Q: The target is an HPt domain-containing protein from Vibrio: MDEFNLLQNDKIVSLSAQVGEEMMSALLDLFKQELQQYIGQVESIDINSQTREQIARTCHAIKGSAPSFGAILLTEKAAEMDGFYKQQRFSEFDQQCAGLLSILRRTVYKLEQLQQQLR

The starting minibinder is: QSAEDLTAEEIREAIRDLLRSFRGRPKYLKVFENFMRSGSREELQALLELLRKMAKGAEADDDDEEEEEQ

This is the structural model for those sequences.
């Protein structure tokens, strides 16, 4: 269940040392809220050309923010899907949506566990 | 535009501007202001770069695709 690339604790600890525990707690909560919004977008949408575009924007956003928190697996999935969308490989894009949703949910769960430990 | 070309005060203003684009929840504003008051330029630069990545992803209007540099 817990892969080392789902949320790299060493990256989280390093960032916390740079910005302090209070700021780190705020950043983790903002990141979690962002991912929860993405989960809602992905899990409740019938895939068509418009919703595919919305999911692709979500993948692009994940590529931007997730690496800073050590969420490597999420970053890799989003980058793969963003690439499929830009190449108009829509069947391959659609096939990855369930995997993206799974990784999103697992990452949020890990963030919740981390937030509980930092309290 | 690189944060390393900015003074600490310019970085603080850039951070404040970015915070307006998030769903501005007041509960974090005091935490950010305290950090900006006491943080080193390097800490402020790191925070600004992180917030830029988060805000850029949230701004759907920027679909024209610039290559993100790692």
């Amino acid at each position: 269940m817990d892969e080392f690339n789902l949320l790299q604790n060493d990256k989280i600890v390093s960032l916390s040392a740079q910005v302090g525990e209070e700021m780190m707690s705020a950043l983790l909560d903002l990141f979690k809220q962002e991912l929860q919004q993405y989960i809602g977008q992905v899990e409740s949408i019938d895939i068509n050309s418009q919703t595919r575009e919305q999911i692709a924007r979500t993948c692009h956003a994940i590529k931007g923010s997730a690496p800073s928190f050590g969420a490597i697996l999420l970053t890799e999935k989003a980058a793969e899907m963003d690439g499929f969308y830009k190449q108009q490989r829509f069947s391959e894009f659609d096939q990855q949506c369930a995997g993206l949703l799974s990784i999103l949910r697992r990452t949020v769960y890990k963030l919740e566990q981390l937030q509980q430990q930092l309290r | 535009q690189s944060a390393e070309d900015l003074t600490a005060e310019e970085i603080r203003e850039a951070i404040r501007d970015l915070l307006r684009s998030f769903r501005g929840r007041p509960k974090y504003l005091k935490v950010f202001e305290n950090f900006m008051r006491s943080g080193s330029r390097e800490e402020l630069q790191a925070l600004l770069e992180l917030l830029r990545k988060m805000a850029k992803g949230a701004e759907a209007d920027d679909d024209d695709e610039e290559e993100e540099e790692q």

A: All structures and binding outcomes here are computed predictions, not measurements.

Q: Are the binder replacements Asp63Phe, Glu65Trp and Glu68Asp bad news for predicted binding?

A: Neither good nor bad. These loop positions had no steady contacts. Trp65 now lies against target Glu53, Arg57 and Tyr85, and the other two graze target Lys86, to no evident benefit. The starting design remains the current lead.

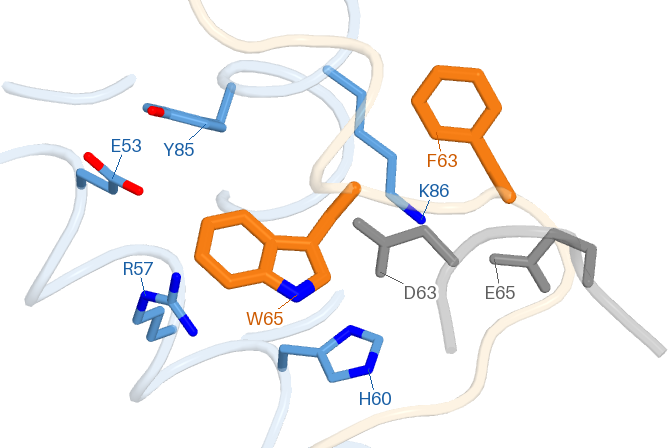
Glu65Trp and Asp63Phe near target Arg57, Tyr85 and Lys86, with the old binder overlaid on the new pose (old side chains gray, new orange, target residues blue). Only one of the repeated predictions is pictured each time, with dashes for its possible hydrogen bonds; the text goes by what most predictions agree on, which may be fewer bonds.

Q: Is Phe32Trp with Glu43Arg and Lys53Gln a predicted gain, loss or neutral?

A: Neutral. In helix 2, Trp32 keeps target Met23 and trades Leu30 for Ala26 and Leu27. In helix 3, Arg43 reaches target Val19 while Gln53 loosens from Gly64. The pose shifts, and binder Tyr28 loses its hydrogen bond to target Asp29, so gains and losses may cancel.

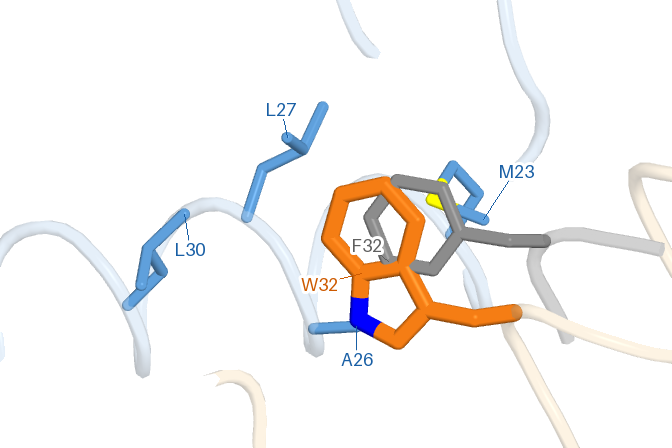
Phe32Trp beside target Met23, Ala26, Leu27 and Leu30.

Q: Do Arg23Leu, Leu51Val and Asp63Asn make the modelled association less stable?

A: Yes, less stable. Binder Arg23 hydrogen-bonded to target Gln37, which leucine cannot do, and Leu51 grazed target Leu27. The mutant has no reliable pose, so the cause is unclear.

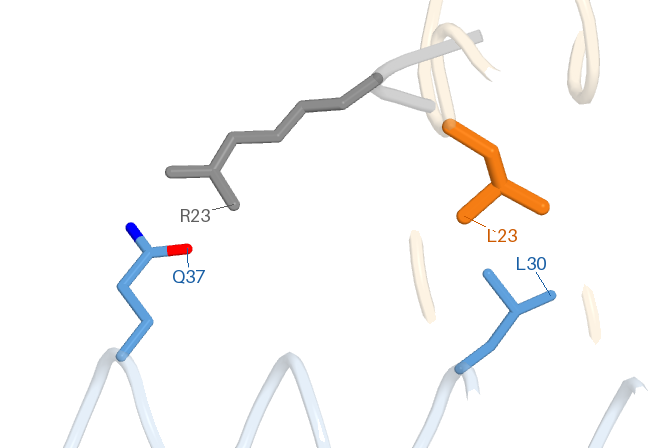
Arg23Leu near target Leu30 and Gln37, with the mutant overlaid on the earlier pose.

Q: Are Ile11Leu, Arg23Pro and Tyr28Leu bad news for predicted binding?

A: Neither good nor bad. Position 11 makes no steady contact either way. Pro23 gives up the bond to target Gln37, and Leu28 loses target Asp29 and Leu30, keeping only Ala26. Both lost hydrogen bonds therefore look dispensable.

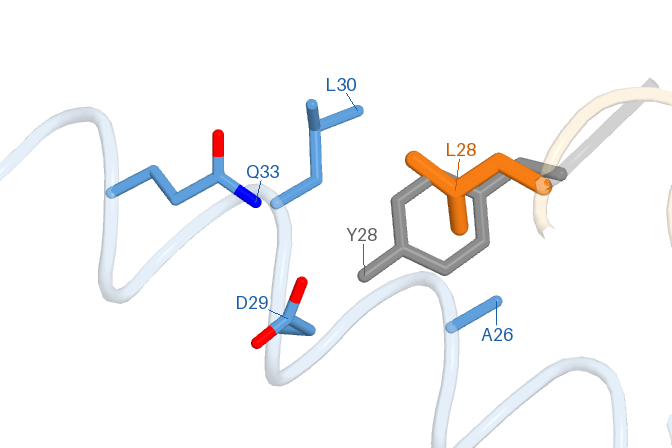
Tyr28Leu beside target Ala26, Asp29 and Leu30.

Q: How would you label Lys27Gln, Val31Gln and Glu59Leu for predicted binding?

A: A gain, and this mutant becomes the current lead. Gln27 drops a salt bridge to target Asp29. Position 31 leaves target Glu22 and Met23 to hydrogen-bond with Gln33, while Leu59 has no steady partner. The pose shifts, bringing binder Arg25 to target Gln37 and binder Tyr28 to target Gln33. The new seating may matter more than any one bond.

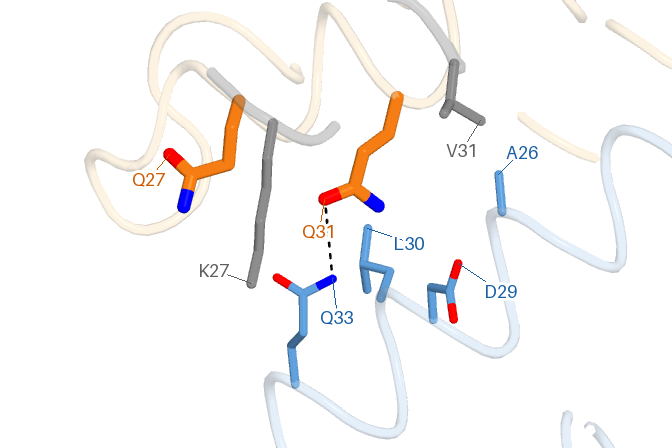
Val31Gln and Lys27Gln near target Asp29 and Gln33, with the old binder overlaid on the new pose.

Q: Do Phe22Ser, Phe35Ala and Lys53Arg destabilize the modelled complex?

A: No, it becomes more stable, and all three carry forward. Ser22 leaves target Leu30, Ala35 keeps target Glu22 and Met23 but not Ala26, and Arg53 hydrogen-bonds to target Ser68. Binder Gln31 switches its bond to target Asp29, and binder Gly57 bonds to target Ala61, backbone to backbone. Shedding two bulky rings may let the helices settle better.

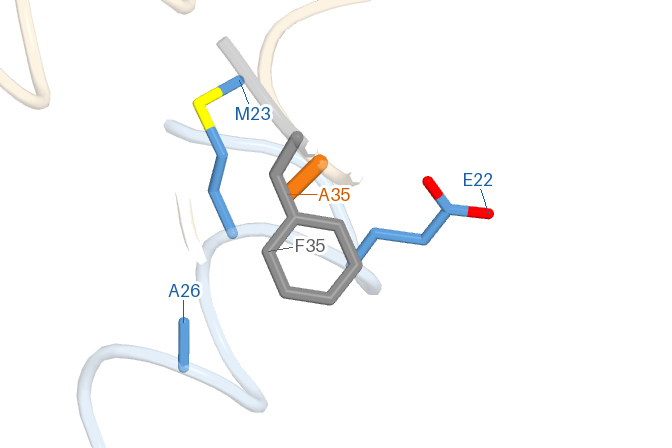
Phe35Ala beside target Glu22, Met23 and Ala26.

Q: Are Gly39Met, Leu47Ala and Leu50Val bad news for predicted binding?

A: No, good news, and this is now the current lead. Loop residue Met39 covers target Val19 and Met23, where glycine hardly reached. Ala47 keeps target Met23 but releases Leu27, which binder Leu51 picks up. Val50 retains target Leu15, Leu27 and Phe69 and adds Ser68, though Arg53's bond there disappears. Together they plausibly fit this hydrophobic patch better.

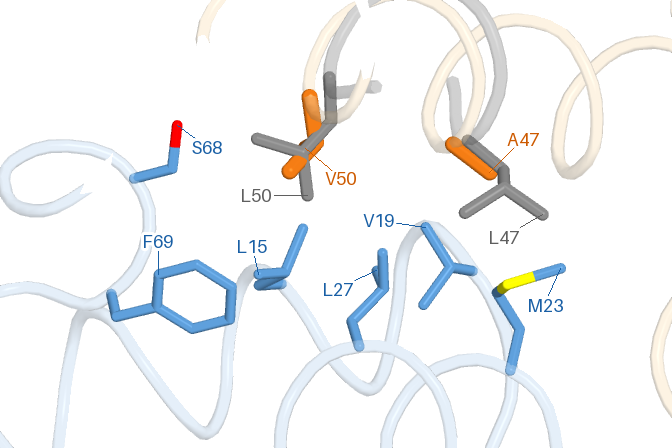
Leu50Val and Leu47Ala against target Leu15, Met23, Leu27 and Phe69.

Q: Gain, loss or neutral in the predictions for Ser2Arg, Arg23Pro and Lys56Arg?

A: Neutral. Binder positions 2 and 23 have no steady contacts before or after, and position 56 only brushes target His60 with either basic side chain.

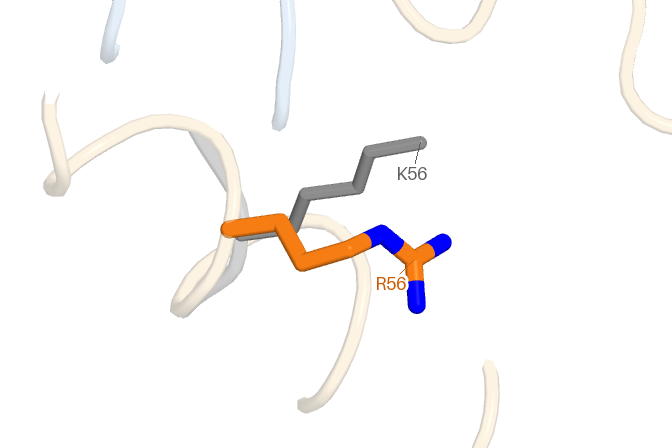
Lys56Arg, with no target residue close enough to be drawn.

Q: Do Phe32Tyr, Ala47Glu and Val50Ile make the modelled association less stable?

A: Yes, much less, with no dependable pose. All three positions faced hydrophobic target residues, including Met23 and Leu27. Burying a hydroxyl or a charge there could be costly, and isoleucine could crowd the patch, but the effects cannot be separated.

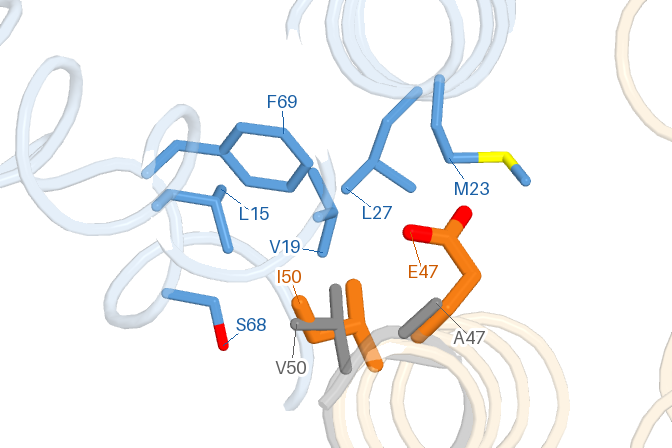
Val50Ile and Ala47Glu near target Leu15, Met23, Leu27 and Phe69.

Q: Are Tyr28Phe, Phe32His and Leu59Phe bad news for predicted binding?

A: Yes, very bad. His32 keeps target Ala26 but loses Met23 and Leu27. Phe28 trades target Asp29 and Gln33 for Ala26, binder Gln31 loses its hydrogen bond, and Phe59 finds no partner. Polar histidine likely covers the hydrophobic surface poorly.

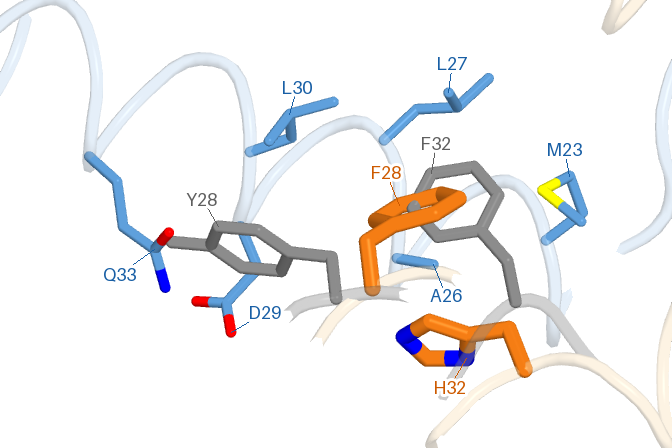
Tyr28Phe and Phe32His near target Met23, Ala26, Leu27 and Leu30.

Q: What is the predicted label for Ser40Thr, Glu43Lys and Ala60Gly?

A: Neutral. Position 43 rests on target Val19 with either charge, suggesting that the side chain's hydrocarbon stem does the packing. Position 40 stays clear, and position 60 still just grazes target His60.

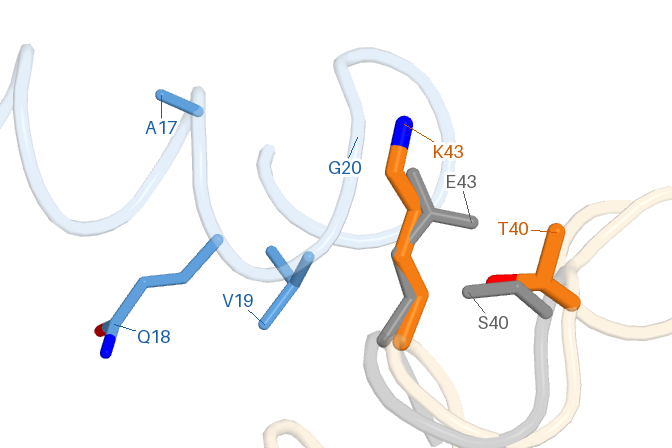
Glu43Lys and Ser40Thr near target Gln18 and Val19.

Q: Do Arg25Met, Ala47Gly and Ala60Leu destabilize the modelled complex?

A: No, stability is about the same. Met25 keeps target Leu30 without arginine's salt bridge to Glu34. Gly47 loses target Met23, while Leu60 gains target Arg57. The lost contacts may be minor, or offset by the new one.

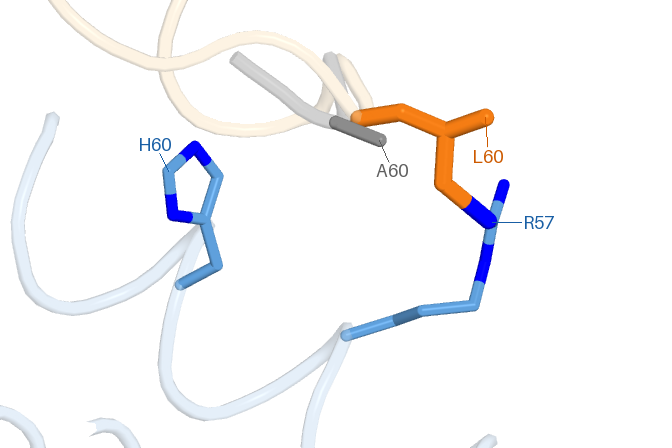
Ala60Leu near target Arg57 and His60.

Q: Are Val50Ser, Arg53Ser and Leu59Asn bad news for predicted binding?

A: Yes, bad news. Ser50 only skims target Leu15, Leu27 and Ser68 and loses Phe69. Ser53 gains a hydrogen bond to the backbone of target Gly64, and Asn59 stays free. That bond apparently cannot repay the lost hydrophobic packing.

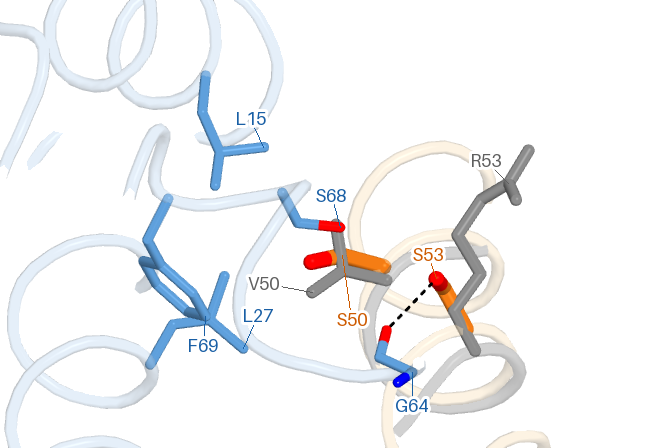
Val50Ser and Arg53Ser near target Leu27, Gly64, Ser68 and Phe69.

Q: Is Phe32Trp with Ala47Met and Asp62Trp a predicted gain, loss or neutral?

A: A large loss. Trp32 swaps target Leu27 for Leu30, and binder Tyr28 and Gln31 both lose target Asp29. Met47 still meets target Met23, while Trp62 newly reaches target Arg57, Tyr85 and Lys86. Trp32 was tolerated in an earlier setting, so the trouble may be combined bulk in this arrangement.

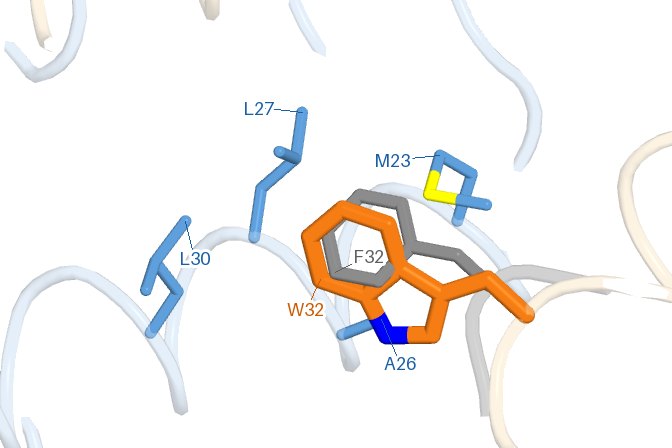
Phe32Trp near target Met23, Ala26, Leu27 and Leu30.

Q: Do Val50Leu, Gly57Leu and Asp62Tyr make the modelled association less stable?

A: Yes, less stable. Leu50 misses target Phe69, and Leu57 leans on target Gly64 instead of bonding to the Ala61 backbone. Tyr62 adds a hydrogen bond to the backbone of target Ala56 and packs around His60, Tyr85 and Lys86. These additions seemingly fail to offset a poorer fit of helix 3.

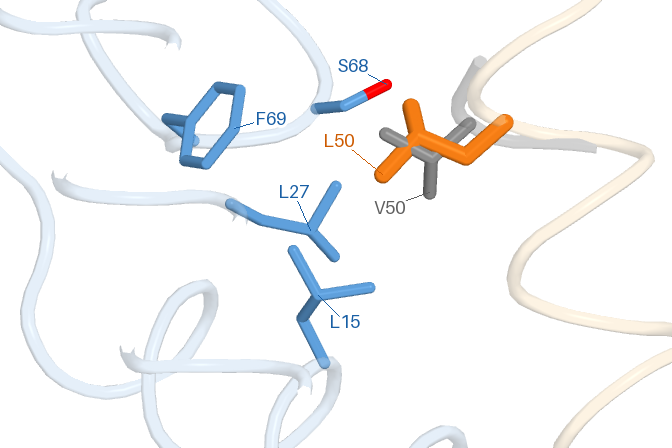
Val50Leu beside target Leu15, Leu27, Ser68 and Phe69.

Q: Are Arg25Lys, Tyr28Leu and Gly57Ala bad news for predicted binding?

A: Neither good nor bad. Lys25 loses target Leu30 and Glu34, while Leu28 keeps Asp29 and Leu30. Ala57 replaces the backbone bond with packing on target Ala61 and Gly64, so a small side chain seems enough there.

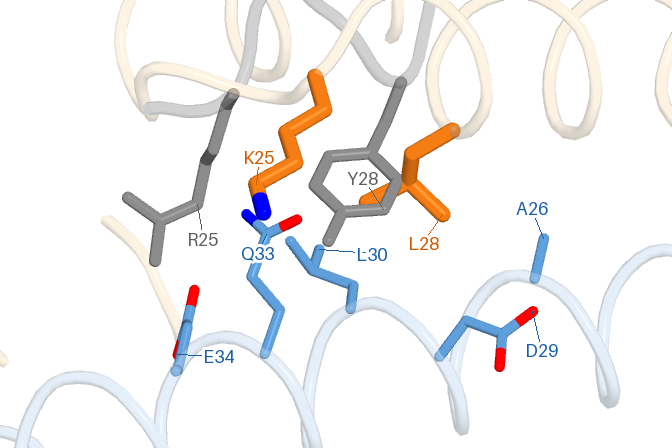
Tyr28Leu and Arg25Lys near target Asp29, Leu30 and Glu34.

Q: How do the predictions label Phe32Leu, Leu51Phe and Asp61Gly?

A: A loss. Leu32 no longer reaches target Leu27. Phe51 spreads across target Met23, Leu27 and Leu30, while binder Met54 loses Leu30. Gly61 drops a backbone hydrogen bond to target His60. Moving the aromatic ring to helix 3 may disturb the packing, though the lost bond could also contribute.

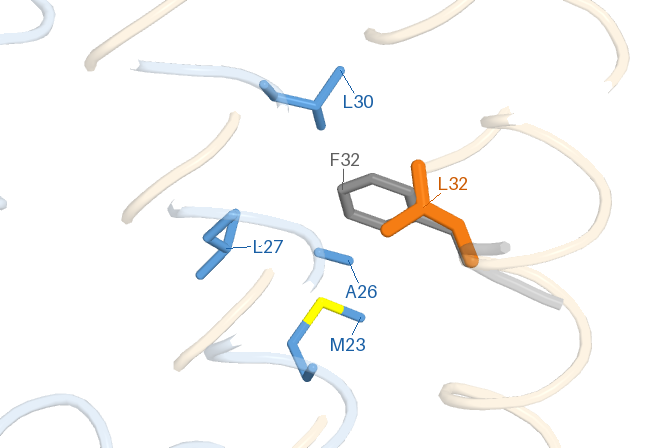
Phe32Leu beside target Met23, Ala26, Leu27 and Leu30.

Q: Which design is best overall?

A: The current lead, carrying Phe22Ser, Lys27Gln, Val31Gln, Phe35Ala, Gly39Met, Leu47Ala, Leu50Val, Lys53Arg and Glu59Leu. It is predicted to bind far better than the start, with a confidently modelled interface: QSAEDLTAEEIREAIRDLLRSSRGRPQYLKQFENAMRSMSREELQAALEVLRRMAKGALADDDDEEEEEQ

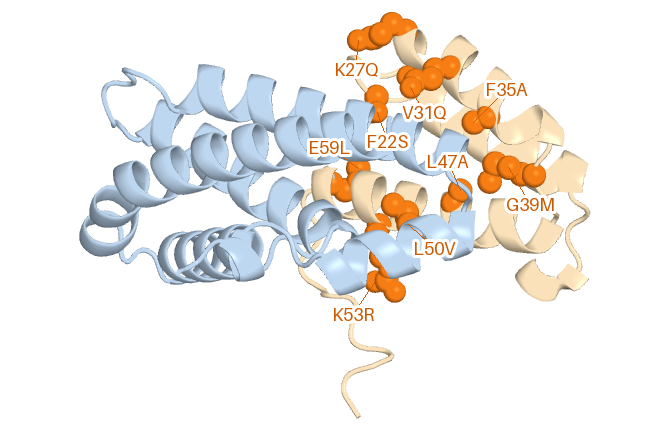
The final complex, target pale blue and binder pale orange, with changed side chains as orange spheres.

Q: What does this target want from a binder?

A: The predictions favor closely fitted hydrophobic cover of target Met23, Leu27, Leu30 and Phe69. On the binder, that means phenylalanine at 32, compact valine at 50, methionine at 39 and 54, leucine at 51, and small residues at 35, 47 and 57. At the rim, binder Gln31 bonds to target Asp29, while positions 25, 28 and 43 tolerate some variety.

They disfavor polar groups or extra bulk in the hydrophobic patch, and aromatic contacts from the binder's tail bring no evident reward. Every mutant combines replacements, so these preferences for single positions remain inferences.